Reading the interface of a UreD minibinder

The surface this binder covers combines a helix bearing several hydrophobic side chains, an exposed strand edge and a neighbouring patch of strand and loop. It belongs to the urease accessory protein UreD from Actinomycetes, and the sequence shown may be a single domain of that protein.

Target sequence: MVRANELSTVAILDGLRAGRSWIAESATVELAFTASAGGRRAGSGERLATRGEAAVVRVKVRGVPSGTVSLHTEAGTAHRAALPDTGAGAVEWRTGADESGFVRVEVRHSHGHMAARGNPVILG

Starting binder, 92 residues: RTIIVNVEVDPANPDLDPDEVDGEPAYAPLVDDDGESFDGVDQLGLLIPLEDGRLVAYRVDADGREIPVTISRIERLPSESGSVRARLAIDV

Folding the sequences together gives this model.
């Protein structure tokens, strides 16, 4: 059992091997990426059991003025939204396991460079 | 420059033994399916546990050479799912 104020190497490696991770280019960029259906939630590298319900994908970003959030599925870019010039914004997108097998998020600066990126959520 | 790797962690997983290190590298899954590297980092996410339980990090250059990088900070943060998020600051 991991102690409350410590984070074990084994637990970190387990999360990384499972793909439950996302990366940001710097400490000033924050990304929250979740999908939910019927009260169930999943993030990067996790599977969301949709059980025939719509999946609501939510992305929250800070630190990327006038940037772009892109949501990708096996069909390519399925949704794109602009972030305000403040750099803090939220994006929602609805889909279902019948049209999207996974959803992956990318956030880009206004000049096109990648600011943050996460592994997919698997829908099913 | 410092990049941030975030990992969702389940510290209550009964299959985990915090005293056990299996020696296999773990890769941050950050090379996209298009082959695009994250800005200026050819391949990040080679994390290797040492026998004493520490983590060391490497990036891999175009020639396949492992180049050590510093994990300058590991933070434990709450997650929206009720699990734990590990936030690793890596100086590349």
């Amino acid at each position: 059992m991991v102690r409350a104020n410590e984070l074990s190497t084994v637990a970190i490696l387990d999360g990384l091997r499972a793909g439950r991770s996302w990366i940001a280019e710097s400490a000033t960029v924050e990304l929250a990426f979740t999908a939910s259906a019927g009260g169930r939630r999943a993030g990067s590298g996790e599977r969301l059991a949709t059980r025939g319900e719509a999946a609501v994908v939510r992305v929250k970003v800070r630190g990327v003025p006038s940037g772009t959030v892109s949501l990708h599925t096996e069909a390519g870019t399925a949704h794109r939204a602009a972030l305000p010039d403040t750099g803090a914004g939220a994006v929602e997108w609805r889909t279902g396991a019948d049209e999207s097998g996974f959803v992956r998020v990318e956030v880009r600066h206004s000049h096109g460079h990648m600011a943050a990126r996460g592994n997919p959520v698997i829908l099913g | 420059r410092t990049i941030i790797v975030n990992v969702e962690v389940d510290p209550a997983n009964p299959d985990l033994d915090p005293d056990e290190v299996d020696g296999e590298p773990a890769y941050a899954p950050l090379v996209d399916d298009d082959g695009e590297s994250f800005d200026g980092v050819d391949q990040l996410g080679l994390l290797i546990p040492l026998e004493d339980g520490r983590l060391v990090a490497y990036r891999v250059d175009a020639d396949g050479r492992e180049i050590p990088v510093t994990i300058s900070r590991i933070e434990r943060l709450p997650s929206e799912s009720g699990s734990v998020r590990a936030r690793l600051a890596i100086d590349v």

All structures and effects on binding here are computed predictions, not measurements.

The binder's first strand pairs with the target through backbone hydrogen bonds to target R20, W22 and A24. Each mutant is compared with the reference, the best design so far, which at first is the starting binder. All swaps are in the binder.

1. Problem: Do G23->A and R85->I improve affinity for the target? Solution: Yes, predicted affinity improves. Binder R85, on a strand, only grazes target W22, E30 and L31, whereas isoleucine packs against W22, plausibly a better partner for that ring. Loop position 23 makes no lasting contact either way. Binder N6 and P29 gain hydrogen bonds to target W22 and R117, while binder R87 loses its salt bridge to target E30. Neither swap can be credited alone, and both enter the reference.

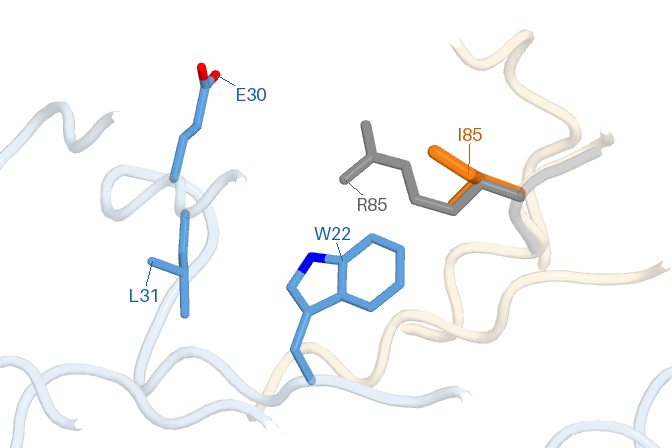
R85->I beside target W22, E30 and L31, with the old side chain gray, the new one orange and target residues blue. The close-ups each come from a single predicted structure, whose polar contacts are dashed; only those that persist from model to model count as bonds in the text.

2. Problem: Good or bad for binding: I3->V with E36->D? Solution: Neither, as modelled, so the reference stays. On the first strand, valine brushes target A24 and E25 much as isoleucine does. In the loop, the shorter aspartate keeps the salt bridge to target R108 and also packs against it, suggesting that either acid can serve.

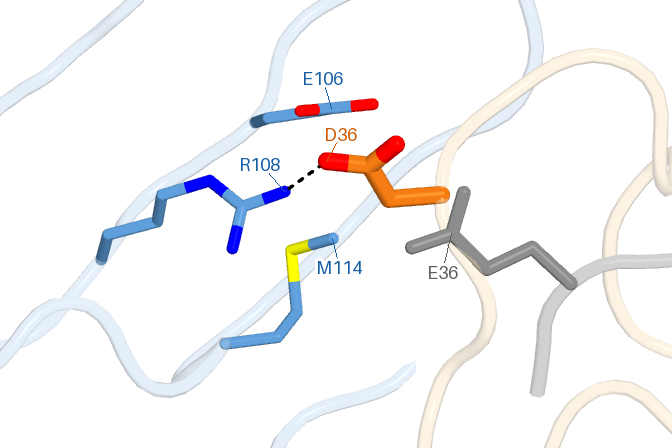
E36->D with target E106, R108 and M114, the old binder laid onto the new pose.

3. Problem: What is the binding consequence of D17->A with A86->L? Solution: Reduced predicted binding. Loop residue 17 goes from no lasting contact to a light touch on target V10. On its strand, binder A86 rests against target L7 and I12, but leucine keeps only I12. The larger side chain may fit poorly, though either swap could be responsible.

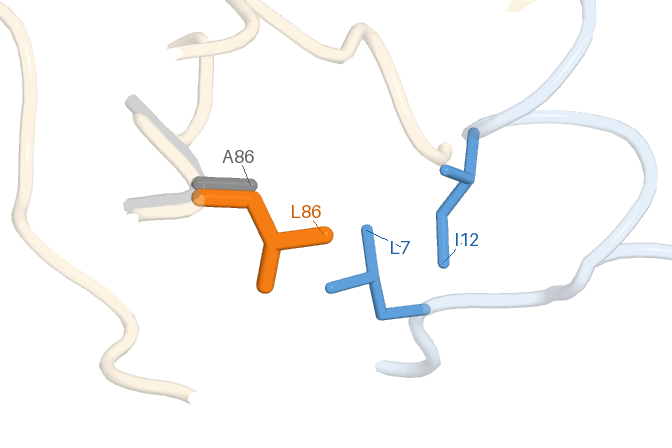
A86->L with target L7 and I12.

4. Problem: Does affinity improve with V9->Y and D17->Q? Solution: No, predicted affinity drops sharply. Binder V9, on the first strand, sits against A11 and I12 of the target helix, while loop residue D17 has no steady partner. The mutant cannot be placed reliably, so its contacts are unknown. Tyrosine may be too bulky for the space valine fills.

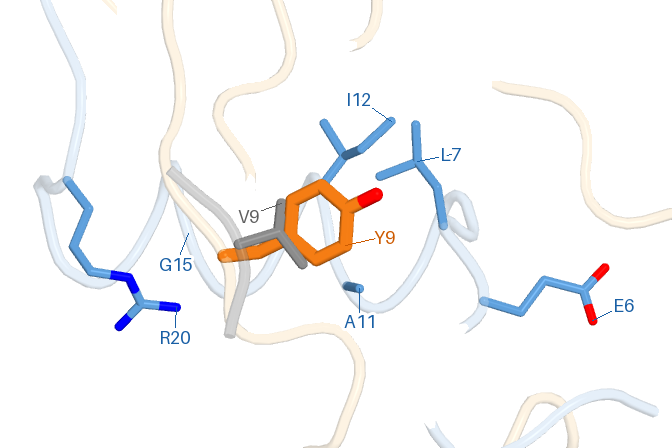
V9->Y laid onto the earlier pose, with target E6, L7, A11, I12, G15 and R20.

5. Problem: Are F38->Q and I85->S good or bad for binding? Solution: Very bad, by prediction, with no dependable bound arrangement. In the reference, binder loop residue F38 lies across target I23, E25, M114, A115 and A116, and binder I85 meets target W22. Making both polar probably removes hydrophobic packing at two sites at once.

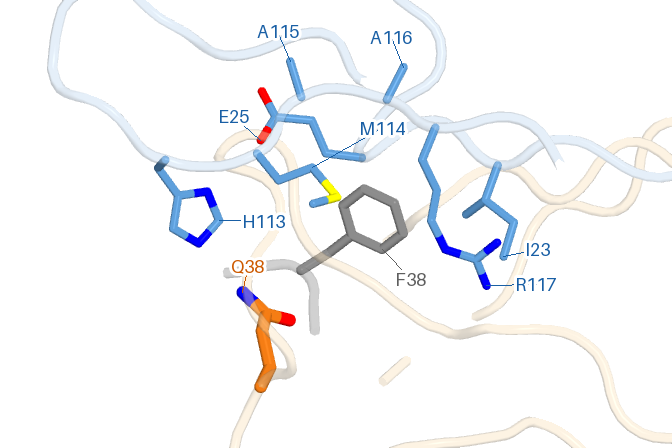
F38->Q laid onto the earlier pose, with target I23, E25 and H113 through R117.

6. Problem: How do V21->I and R87->K affect binding? Solution: Predicted binding is greatly reduced. Binder V21, in a loop, packs against target V10, and strand residue R87 hydrogen-bonds to the backbone of target A27. The mutant's placement is uncertain. Both swaps are conservative, and these contacts do not explain so large a loss.

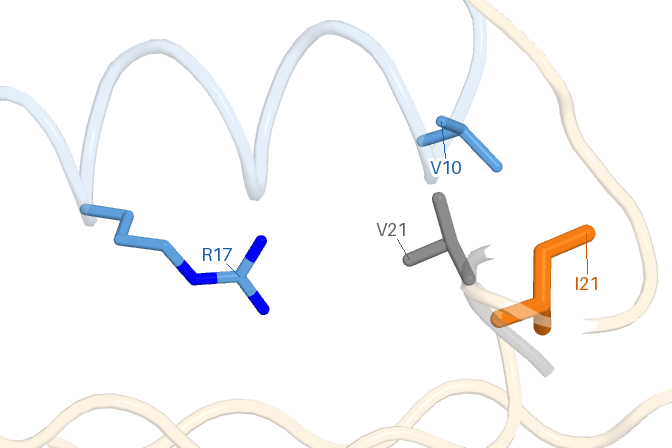
V21->I laid onto the earlier pose, with target V10 and R17.

7. Problem: Could you say whether L88->V improves affinity? Solution: No, computed affinity falls steeply. Binder L88 reaches from its strand to target I12, and valine loses that contact. Since both are hydrophobic and this is the only swap, the likely problem is valine's shorter reach.

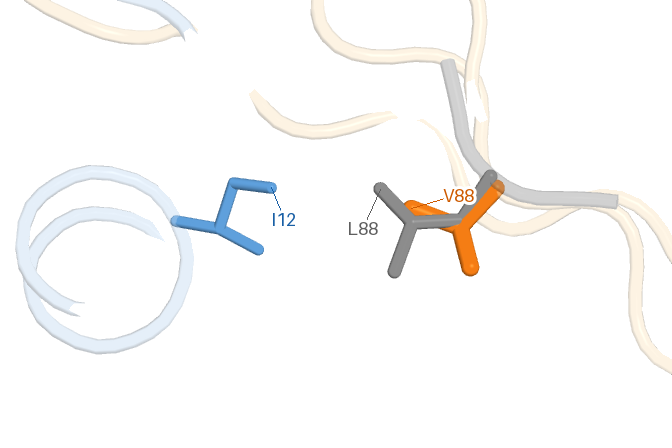
L88->V with target I12.

8. Problem: Good or bad for binding: T2->H with I74->W? Solution: Bad, by a wide predicted margin. Both are strand positions, binder T2 skimming target E25 and S26 and binder I74 skimming target I12. No trustworthy complex emerges for the mutant. Such light contacts explain little, although tryptophan might crowd the interface or the binder's own core.

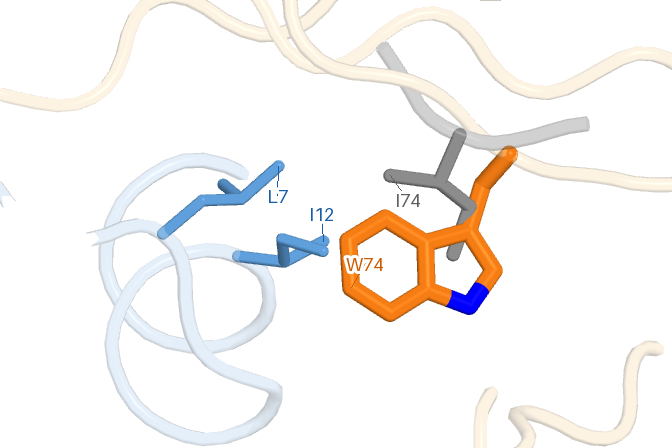
I74->W with target L7 and I12.

9. Problem: What does N6->I mean for binding? Solution: Much weaker predicted binding. Isoleucine keeps the first strand's backbone pairing and packing with target W22, but cannot make asparagine's extra hydrogen bond to that residue's backbone. Binder E8 and I85 also lose their packing on W22, and binder P29 its bond to target R117. The asparagine side chain seems to help organise this region.

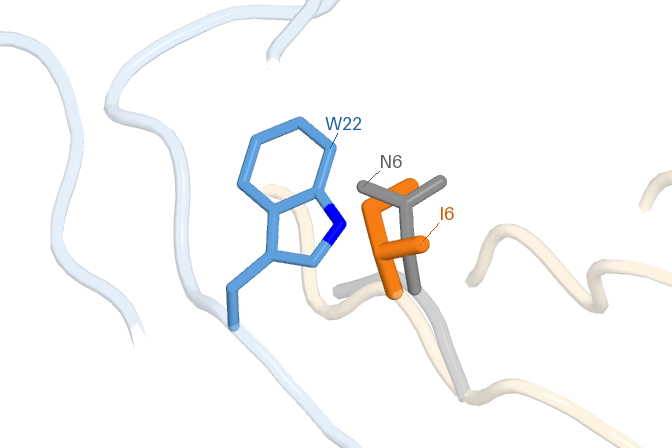
N6->I with target W22.

10. Problem: Do A28->V and D39->S raise affinity? Solution: Yes, modelled affinity improves. Binder A28, on the second strand, hardly reaches target L16, whereas valine packs against target I23, plausibly filling hydrophobic space. Loop residue 39 gives up a faint contact with target H113. Elsewhere, binder D22 gains a salt bridge to target R17, while binder A26 and R76 lose packing on target L13 and L7. Both swaps join the reference.

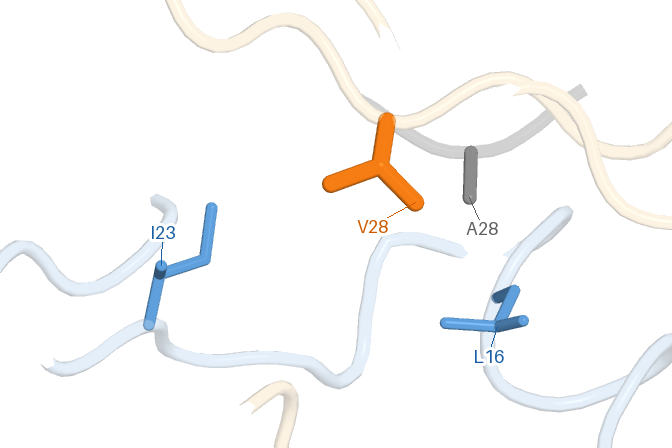
A28->V with target L16 and I23.

11. Problem: Is P29->W with L30->A good or bad for binding? Solution: Very bad in the prediction, which finds no reliable placement. Binder P29, on the second strand, bonds through its backbone to target R117, and loop residue L30 leans on target I23. Replacing proline may alter the backbone's shape, while alanine offers less hydrophobic surface.

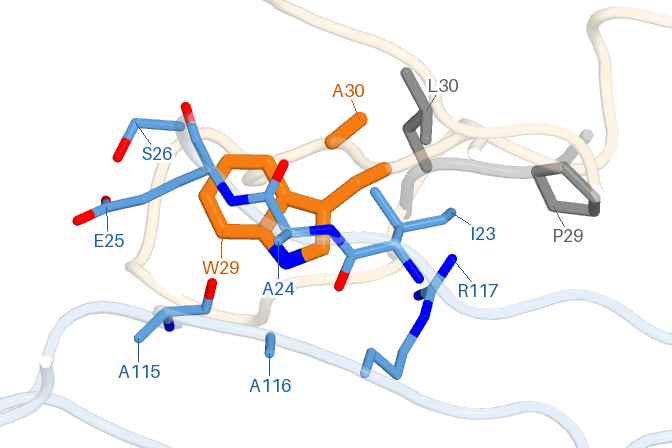
P29->W and L30->A laid onto the earlier pose, with target I23 through S26 and A115 through R117.

12. Problem: What is the binding consequence of R87->F? Solution: Greatly reduced predicted binding, with the pose left uncertain. Phenylalanine cannot replace the arginine's hydrogen bond to the backbone of target A27. The earlier mutant carrying lysine here also fares badly, so arginine's particular shape and polarity may matter.

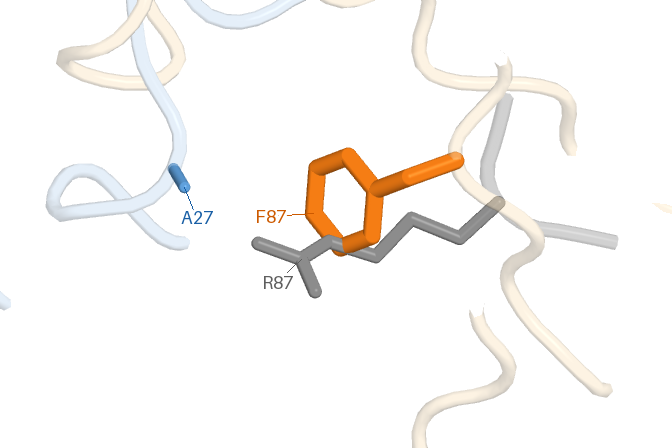
R87->F laid onto the earlier pose, with target A27.

13. Problem: Does S39->D improve affinity? Solution: Yes, predicted affinity rises. Serine has no lasting partner, whereas the restored aspartate rests against target H113. Binder R1 gains a salt bridge to target E25 and binder R76 packs against target N5 and L7, though the binder's D22 salt bridge and R87 hydrogen bond disappear. D39 enters the reference, and the result points to V28 as the source of mutant 10's gain.

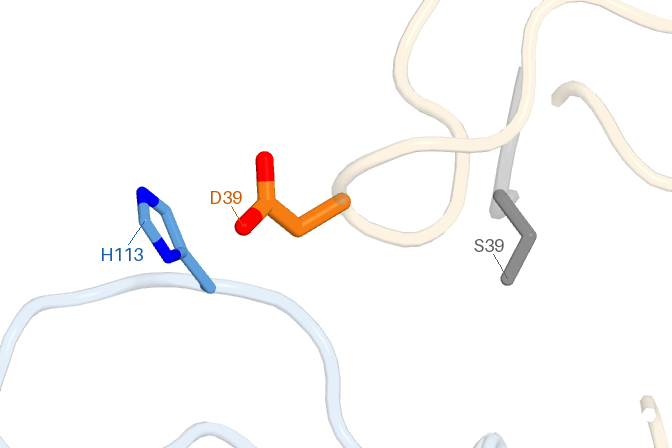
S39->D with target H113, the old binder laid onto the new pose.

14. Problem: Good or bad for binding: E8->D with V21->T? Solution: Bad, as computed. On the first strand, aspartate keeps the backbone bonds to target R20, but shifts its packing from target W22 to R20 and lies near the like charge of target E46. Threonine loosens position 21's contact with target V10. Repulsion, weaker hydrophobic packing or both could account for the drop.

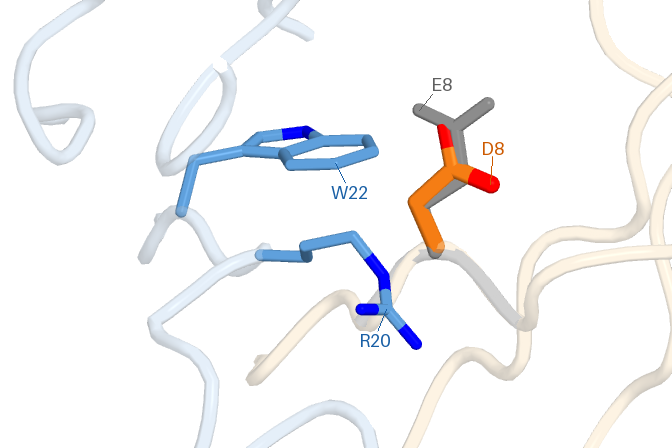
E8->D with target R20 and W22.

15. Problem: How do E24->R and R76->A affect binding? Solution: Predicted binding is essentially unaltered, and the reference stays. Loop residue 24 keeps its backbone bond to target R17, with arginine adding packing but also a like charge. Alanine at strand position 76 gives up target N5 and L7, while binder D22 regains its salt bridge to R17. Gains and losses may cancel.

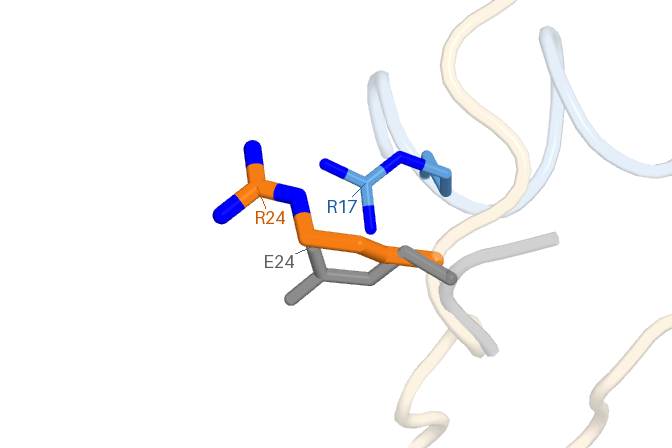
E24->R with target R17.

16. Problem: Would N13->E improve affinity? Solution: No, expected affinity is about steady, and the swap is not kept. This binder loop residue trades a glancing contact with target D14 for packing against target A11. Binder L16, L30 and L50 each lose some packing, perhaps offsetting the gain.

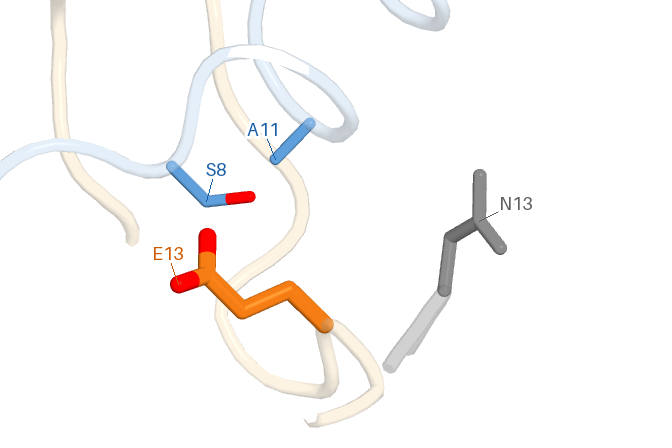
N13->E with target S8 and A11, the old binder laid onto the new pose.

17. Problem: Are V21->L and F38->V good or bad for binding? Solution: Very bad, as modelled. Leucine loses position 21's contact with target V10, and valine holds none of the target patch that F38 covers. Both loop positions remain hydrophobic, so size and shape probably matter, though each swap's share is unknown.

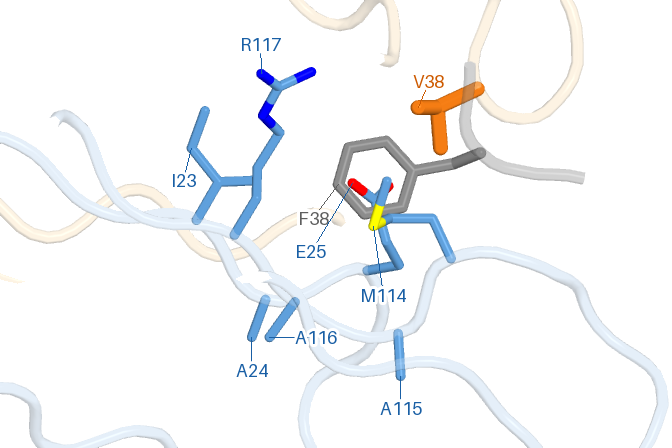
F38->V with target I23 through E25 and M114 through R117.

18. Problem: What does N13->K do to binding? Solution: It reduces predicted binding. Lysine turns the light touch on target D14 into a salt bridge, but binder L50 loses target T9 and L13, and binder R76 loses target N5. The new charge pair apparently does not repay the packing lost elsewhere.

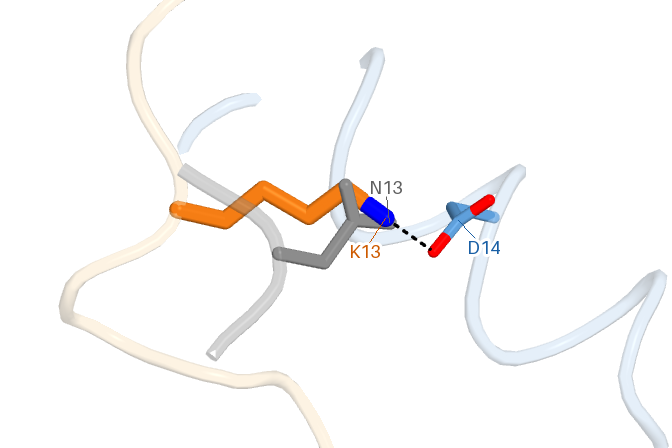
N13->K with target D14, the old binder laid onto the new pose.

The best design of the series is mutant 13, which differs from the start by G23->A, A28->V and R85->I. It is predicted to bind far better than the start, with a confidently modelled interface.

Final sequence: RTIIVNVEVDPANPDLDPDEVDAEPAYVPLVDDDGESFDGVDQLGLLIPLEDGRLVAYRVDADGREIPVTISRIERLPSESGSVIARLAIDV

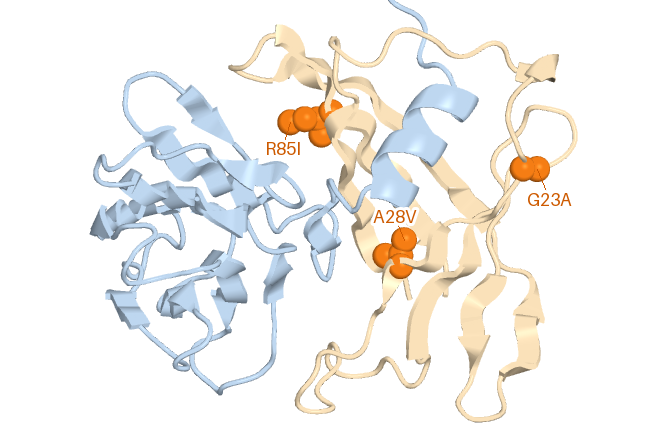
The whole final complex, with the target pale blue, the binder pale orange and side chains that differ from the start as orange spheres.

The predictions favor a binder that pairs a strand, through I4, N6 and E8, with target A24, W22 and R20, and surrounds it with closely fitted hydrophobic side chains. Single swaps support asparagine at binder position 6 for its extra hydrogen bond, leucine at 88 to reach target I12, and aspartate at 39 beside target H113. Arginine is preferred at 87, although its hydrogen bond is absent from the best design and cannot be the whole explanation. Valine at 28, against target I23, is favored over alanine.

Paired swaps give less certain support to binder I85 against target W22, the aromatic F38 across target I23 and M114 through A116, and compact V9, V21 and A86 along the target helix. Binder positions 3, 24, 36 and 76 appear to tolerate the swaps tried. The predictions argue against adding bulk at 9, 29, 74 or 86, shrinking L30, F38 or L88, making hydrophobic contacts polar, and gaining a salt bridge at the expense of packing.